Nanobody mutations against a bacterial TIGR02444 family protein

The nanobody covers a mostly helical surface of this protein, where hydrophobic side chains lie among acidic and basic ones.

Target: MVTVQLPDFALRVHREDGVEQACVLLQDRFGLDVNLMLFAARVGVAGQLTTDTLAVASERVARWHSEIVRPLRAVRRRLKSGPPPAPSPATTELREQLKAVEIRAELIELDELDALVPDSEPVGGDTVARVAEALTMVVRAQSDRPLTSDEDAALATIAAAAAGVGNT

Starting nanobody: QVQLVESGGGLVQPGGSLRLSCVDSRSMIRYSLTNWYRQAPGKERELVAALTISGFTFYADSVKGRFTISRDNAKNTVYLQMRDLKPEDTAVYYCNLLFFISSDEQPWGQGTQVTVSS

Folding the sequences together gives this model.
Amino acid sequence: MVTVQLPDFALRVHREDGVEQACVLLQDRFGLDVNLMLFAARVGVAGQLTTDTLAVASERVARWHSEIVRPLRAVRRRLKSGPPPAPSPATTELREQLKAVEIRAELIELDELDALVPDSEPVGGDTVARVAEALTMVVRAQSDRPLTSDEDAALATIAAAAAGVGNT
Amino acid sequence: QVQLVESGGGLVQPGGSLRLSCVDSRSMIRYSLTNWYRQAPGKERELVAALTISGFTFYADSVKGRFTISRDNAKNTVYLQMRDLKPEDTAVYYCNLLFFISSDEQPWGQGTQVTVSS
Repeated sequence: MVTVQLPDFALRVHREDGVEQACVLLQDRFGLDVNLMLFAARVGVAGQLTTDTLAVASERVARWHSEIVRPLRAVRRRLKSGPPPAPSPATTELREQLKAVEIRAELIELDELDALVPDSEPVGGDTVARVAEALTMVVRAQSDRPLTSDEDAALATIAAAAAGVGNT
Repeated sequence: QVQLVESGGGLVQPGGSLRLSCVDSRSMIRYSLTNWYRQAPGKERELVAALTISGFTFYADSVKGRFTISRDNAKNTVYLQMRDLKPEDTAVYYCNLLFFISSDEQPWGQGTQVTVSS
């Protein structure tokens, strides 16, 4: 398997059909960090995600995500439709500059997570299933309730996309 | 408003060289997957070369060994160095940046014409 650094992997997976929507659904329902989910998928492509690896990763980025990334995202999202004087040409330009800052903050988080990706191991078997198990571990850190059918479909969408990106 | 500007095209003889440039006024090249595409008359736009955030490169089979993609983050510029040009390379060349936050797709720029003929 070709070594793929997490920022490259995350961009490629997130661009796959349906993945952004799947990530938003899981984020909204469970309060998940999409970058941590993509980290889990990256590990699952090339090995077995352990609870220790996930716990270390989560702790490494939790405050950066909650204190920097989420507030930037919230402001960017609010500027789409308001408050007055937004939207206008001037506030649209401001929103684009804020999007650039948010992208940079997310890449900083992805770089921190990339340093925690374990060495790849030769793995056999069903890569999609292994990635789905890794993603489920992230969900189970937040909730024990049974998943609904659309939550299962969201995990499957991300897992399939991640497995496809990992194979190239 | 166009925020990517391609330049460096021109008329060149077979076997010649050109270096294309793509300047991003937003200074975001280092945070992107950067692509060069080309479109010949009557054909679909095709990917020619790509440079990832982490610095890996990919090339179409038709240009491997002849074209090199690179970037200069300080100048916010991506380059496509083209050597041993062939008539088949005649096309309008476009650059394109893809980001992790992919809302609001950017329109294609004007491109830069490369014409290879004797």

The covered surface includes target D8, L11, H14 and R15, and a helix running from E96 to L107. Numbering is sequential along each chain, not an antibody scheme. All structures and effects here come from computer prediction, with nothing measured in a lab. Each round mutates the parent sequence, the best nanobody so far, and is compared with it.

Round 1. Problem: In CDR3, binder F100 lies against target A10, H14, L38 and E106, and binder I101 against target E102, I103 and E106. What does F100S+I101G do? Solution: Computed binding goes down sharply, and no reliable pose emerges. Shrinking both side chains probably removes much of the loop's hydrophobic grip.

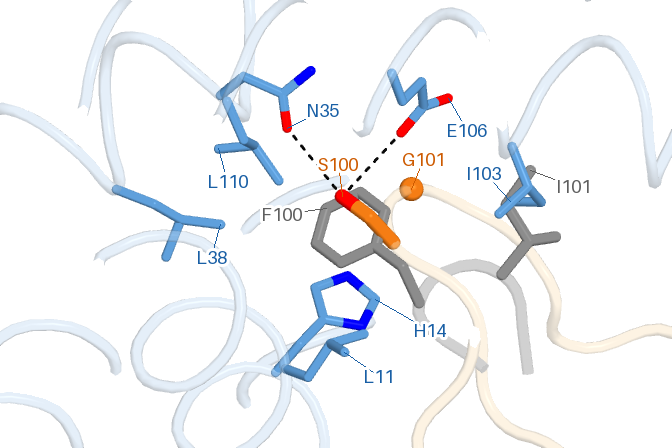
F100S+I101G near target L11, H14, L38 and I103, with old side chains gray, new ones orange and target residues blue. Each close-up shows one of several predicted models, with close polar atoms joined by dashes; only those that persist from model to model count as bonds in the text.

Round 2. Problem: Binder I53 (CDR2) touches target P7 and L11, binder I101 meets target E102, I103 and E106, and binder D104 pairs with target K99. How does I53V+I101W+D104Q fare? Solution: It is predicted to weaken binding greatly. The complex is too uncertain to interpret, though crowding by tryptophan and the lost charge are plausible causes.

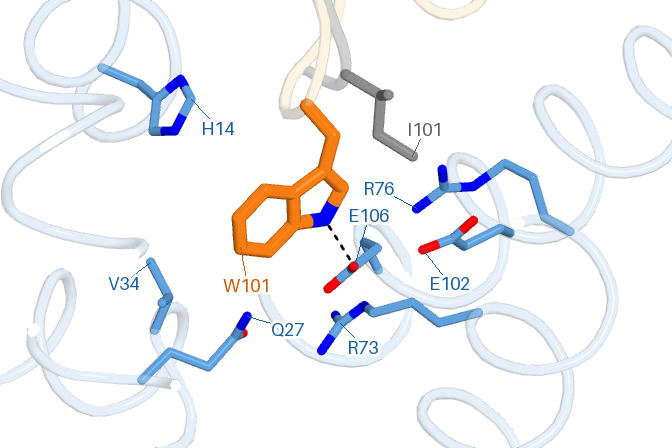
I101W near target R73, R76, E102 and E106.

Round 3. Problem: Binder I53 rests on target P7 and L11, while binder F56 only grazes target T3 and D8. What follows from I53H+F56M? Solution: The modelled interaction gets much weaker, with no dependable pose. Polar histidine may suit that hydrophobic spot poorly, but neither mutation is tested alone.

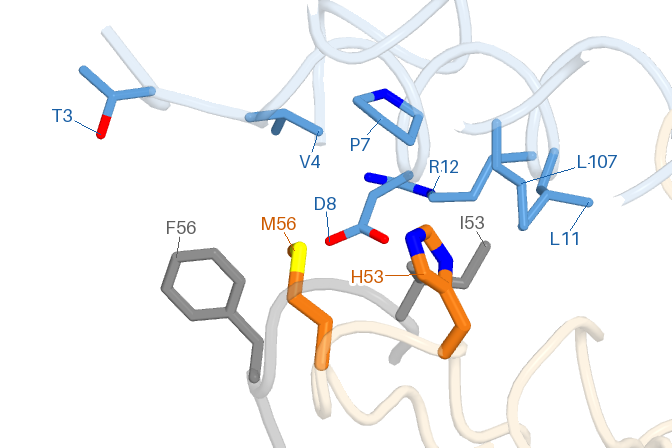
I53H+F56M near target T3, P7, D8 and L11.

Round 4. Problem: Binder L98 in CDR3 leans on target R15. What does L98V change? Solution: Computed binding goes up, and this becomes the parent sequence. Valine keeps the contact, binder L33 gains target R12 and R15, and binder N35 hydrogen-bonds to R15, although binder S54 releases target Q5. The shorter side chain may let R15 settle against CDR1.

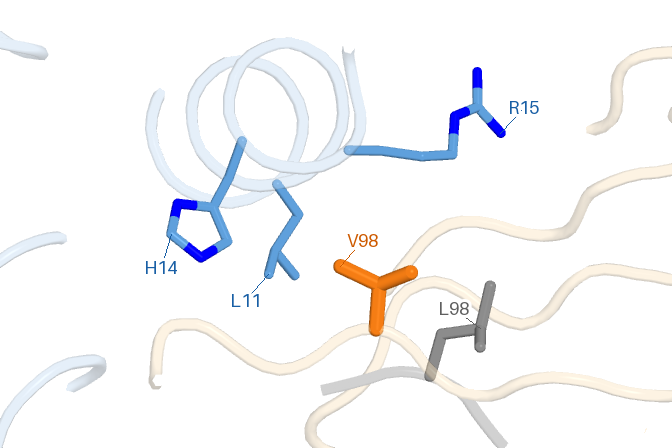
L98V near target L11, H14 and R15.

Round 5. Problem: Binder Y31 (CDR1) hydrogen-bonds to target R104 and lies against it and L107; binder S103 bonds to target E20. What about Y31G+S103D? Solution: The modelled interaction gets far weaker. Binder D103 pairs with target R95 and K99, but G31 makes little contact and binder L33 loses its packing. The missing ring probably unseats CDR1.

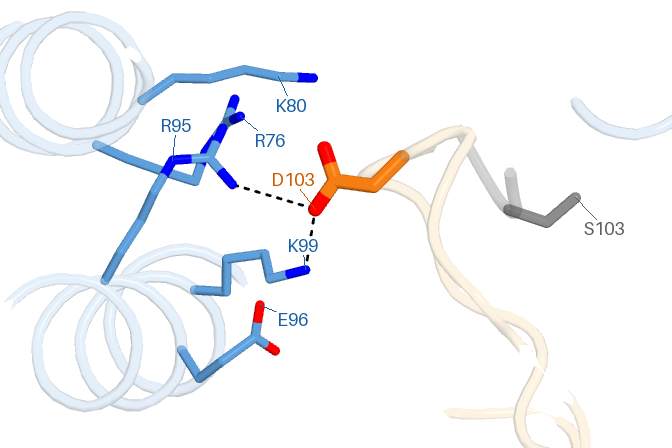
S103D near target R95 and K99, with the old binder laid onto the new pose.

Round 6. Problem: Binder S32 brushes target L11, binder S54 hydrogen-bonds to target D8, and binder F58 covers target R12. What does S32D+S54Q+F58V do? Solution: Computed binding drops steeply, leaving no trustworthy pose. Disturbing the contacts at both D8 and R12 may be responsible.

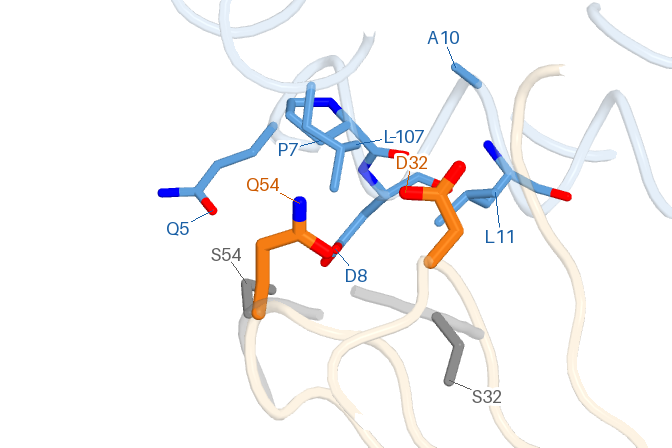
S54Q and S32D near target D8 and L11, with the variant laid onto the earlier pose.

Round 7. Problem: Binder Y31 holds target R104 and L107, and binder I53 now touches target L11 and L107. How does Y31S+I53V compare? Solution: It is predicted to weaken binding severely. Serine loses R104, valine no longer reaches L107, and binder M28 leaves target I103. Together, the smaller residues seem too short to hold this helix.

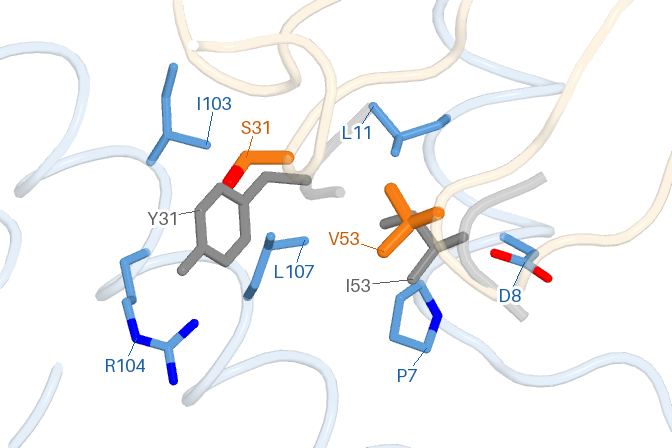
Y31S+I53V near target L11, I103, R104 and L107.

Round 8. Problem: Binder S102 and S103 both hydrogen-bond to target E20. What happens with S102P+S103D? Solution: The modelled interaction gets stronger, and both mutations join the parent sequence. Proline meets target R73 and makes a backbone bond to R76, while aspartate keeps a backbone bond to E20 and forms a salt bridge with R77. A stiffer, more acidic loop plausibly suits these arginines.

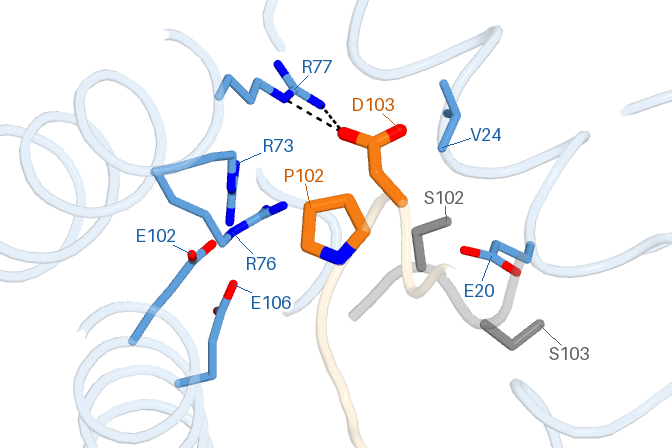
S102P+S103D near target E20, R73, R76 and R77.

Round 9. Problem: Binder L33 spans target L11, R12 and R15, and binder F100 fills a pocket including target A10, H14, L38 and L110. What does L33W+F100Y do? Solution: Computed binding goes down. Tryptophan hydrogen-bonds to target D8 and tyrosine to target N35, but the pose shifts, and binder N35, I53 and F58 lose contacts. The added bulk probably displaces these neighbours.

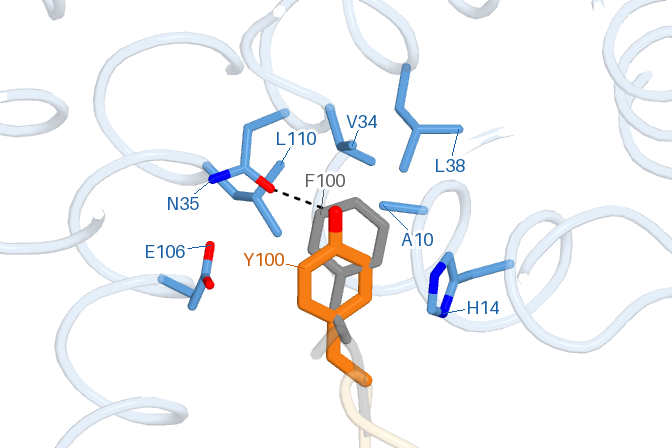
F100Y near target H14, N35, L38 and L110.

Round 10. Problem: Binder R26 skims target E96, and binder D103 pairs with target R77. What comes of R26D+D103K? Solution: Computed binding stays about level, and the parent sequence is kept. Aspartate sits near the like-charged E96, while lysine finds target D17 and keeps the backbone bond to E20. With both charges nearby, position 103 can apparently switch partners.

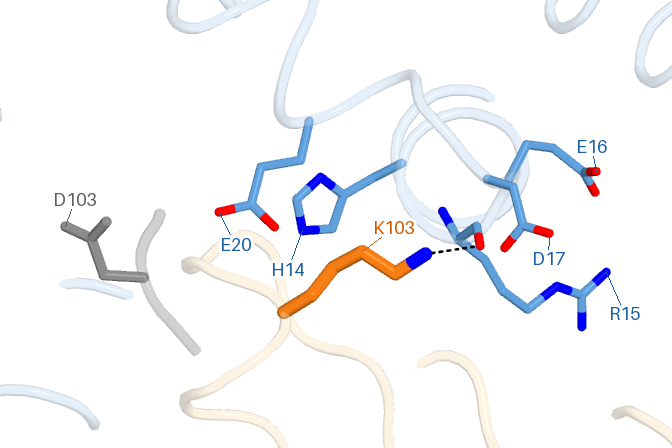
D103K near target R15, D17 and E20, with the old binder laid onto the new pose.

Round 11. Problem: Binder L33 covers target L11, R12 and R15, while binder T52 and S54 hydrogen-bond to target D8. How does L33Y+T52H+S54R fare? Solution: The modelled interaction gets much weaker, and its pose is unresolved. The larger side chains may crowd the area around D8.

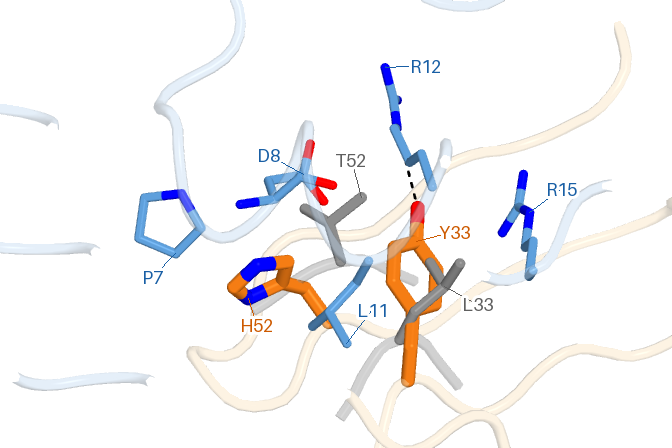
L33Y+T52H near target D8, L11, R12 and R15.

Round 12. Problem: Binder F100 occupies the pocket by target H14, binder D104 makes a backbone bond to target E20, and binder Q106 has no lasting contact. What does F100L+D104E+Q106N do? Solution: It is predicted to strengthen binding and becomes the parent sequence. Leucine retains target A10, L11, H14 and L110, glutamate pairs with target R76, R95 and K99, and N106 stays free. Binder R26 also pairs with target E93. Glutamate's longer reach may help, though no mutation is isolated.

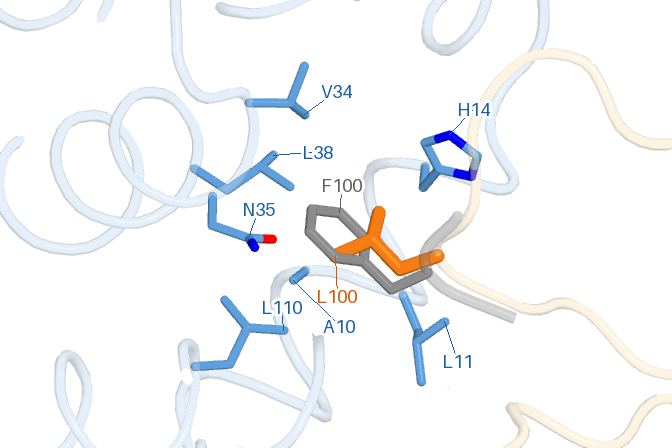
F100L near target A10, L11, H14 and L110.

Round 13. Problem: Binder N35 hydrogen-bonds to target R15. What is the effect of N35K? Solution: Computed binding goes down a long way. Lysine puts a positive charge against R15, and binder L33 loses target R12. Repulsion in place of a hydrogen bond is the likely cost.

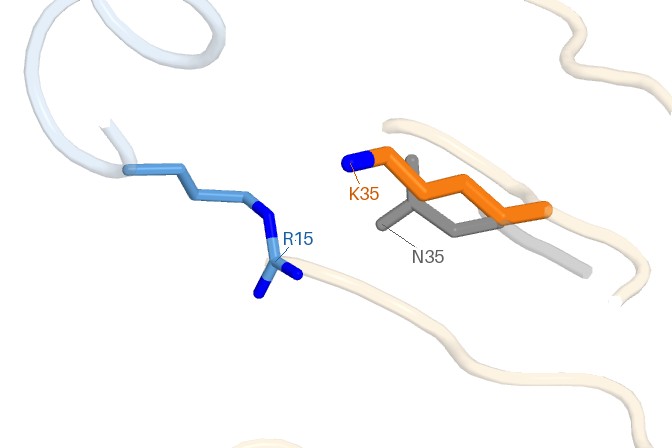
N35K beside target R15.

Round 14. Problem: Binder Y31 engages target R104 and L107, and binder L33 lies over target L11, R12 and R15. What about Y31K+L33M? Solution: The pair is predicted to weaken binding heavily. Methionine preserves leucine's contacts, whereas lysine loses the hydrogen bond and faces the positive R104. This suggests that tyrosine is again missed.

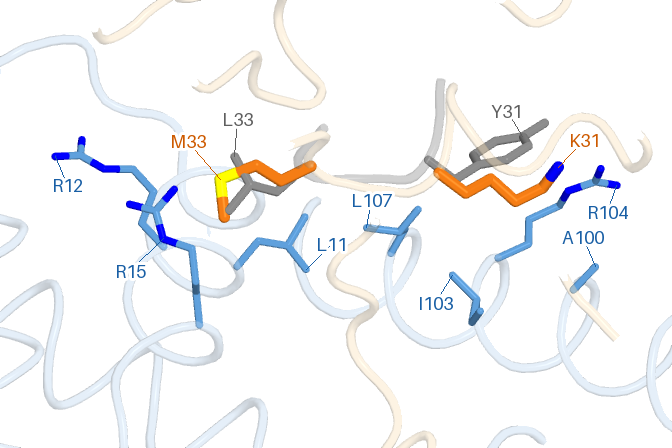
Y31K+L33M near target L11, R15, R104 and L107.

Round 15. Problem: Binder N35 bonds to target R15, and binder T52 to target D8. How does N35T+T52S compare? Solution: The modelled interaction gets far weaker. Serine still holds D8, but threonine hardly reaches R15, which bonds to binder Y37 instead. Binder R26 also loses target E93. Asparagine's geometry may matter, though the contacts do not fully explain so large a drop.

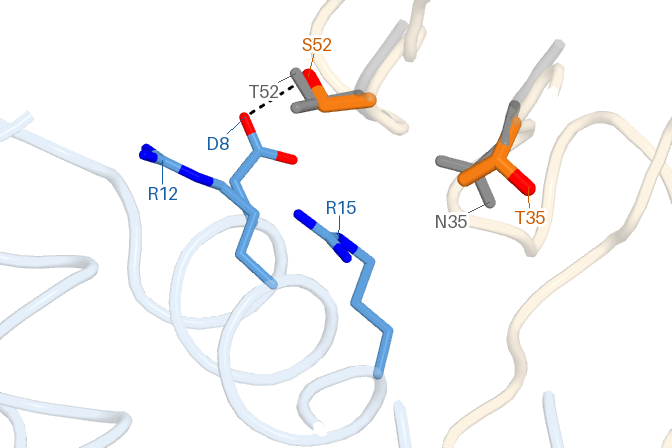
N35T+T52S near target D8, R12 and R15.

Round 16. Problem: Binder L33 and V98 both touch target R15, and binder T52 bonds to target D8. What does L33D+T52K+V98I do? Solution: Computed binding falls sharply. Isoleucine adds target L11 and H14, but aspartate sits near the like-charged D8, lysine bonds to the backbone of target T168 instead, and binder I53 loses its bond to D8. Disruption around D8 probably outweighs the extra packing.

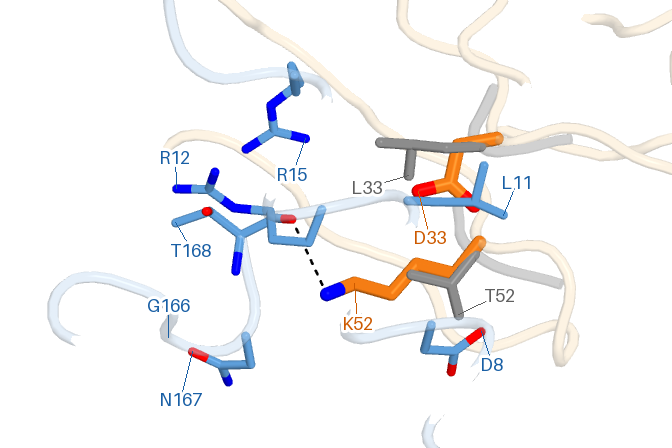
L33D+T52K near target D8, L11, R15 and T168.

Round 17. Problem: Binder F56 grazes target V2 and D8, and binder D103 contacts target E20 and R77. What follows from F56Q+D103E? Solution: Computed binding is essentially unchanged, so the parent sequence stands. Glutamine bonds to the backbone of target T3, and glutamate keeps E20 and R77 while nearing the acidic target D28. Both positions seem to tolerate these swaps.

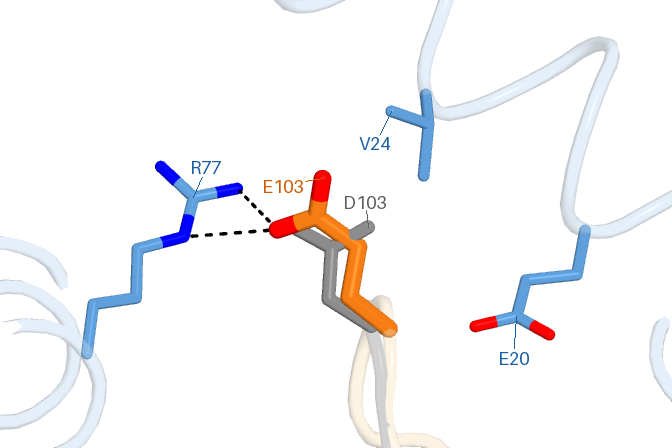
D103E near target E20, V24 and R77.

The best design, from round 12, carries L98V+F100L+S102P+S103D+D104E+Q106N. Its interface is modelled with confidence, and its predicted binding is far stronger than the start's.

Final nanobody: QVQLVESGGGLVQPGGSLRLSCVDSRSMIRYSLTNWYRQAPGKERELVAALTISGFTFYADSVKGRFTISRDNAKNTVYLQMRDLKPEDTAVYYCNLVFLIPDEENPWGQGTQVTVSS

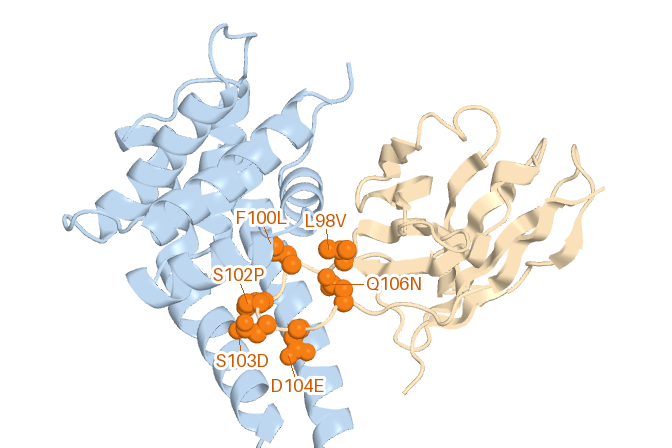
The final complex, with the target pale blue, the binder pale orange and side chains that differ from the start as orange spheres.

Against this target, the predictions favor a hydrophobic centre with polar anchors. Binder L33 and V98 sit by target R15, binder L100 fills the pocket at target H14, and binder I53 and I101 cover target L11 and I103 respectively. The anchors are binder Y31 on target R104 and L107, binder N35 on target R15, and small hydroxyl side chains at binder 52 and 54 on target D8. In CDR3, P102 followed by acidic residues suits the target's basic patch of R73, R76, R77, R95 and K99, although position 103 also accepts lysine alongside R26D.

The predictions disfavor lysine facing target R15 or R104, bulk or negative charge crowding target D8, and much smaller residues at binder 31, 100 and 101. Only L98V and N35K are tested alone, so the other preferences are inferred from combined mutations.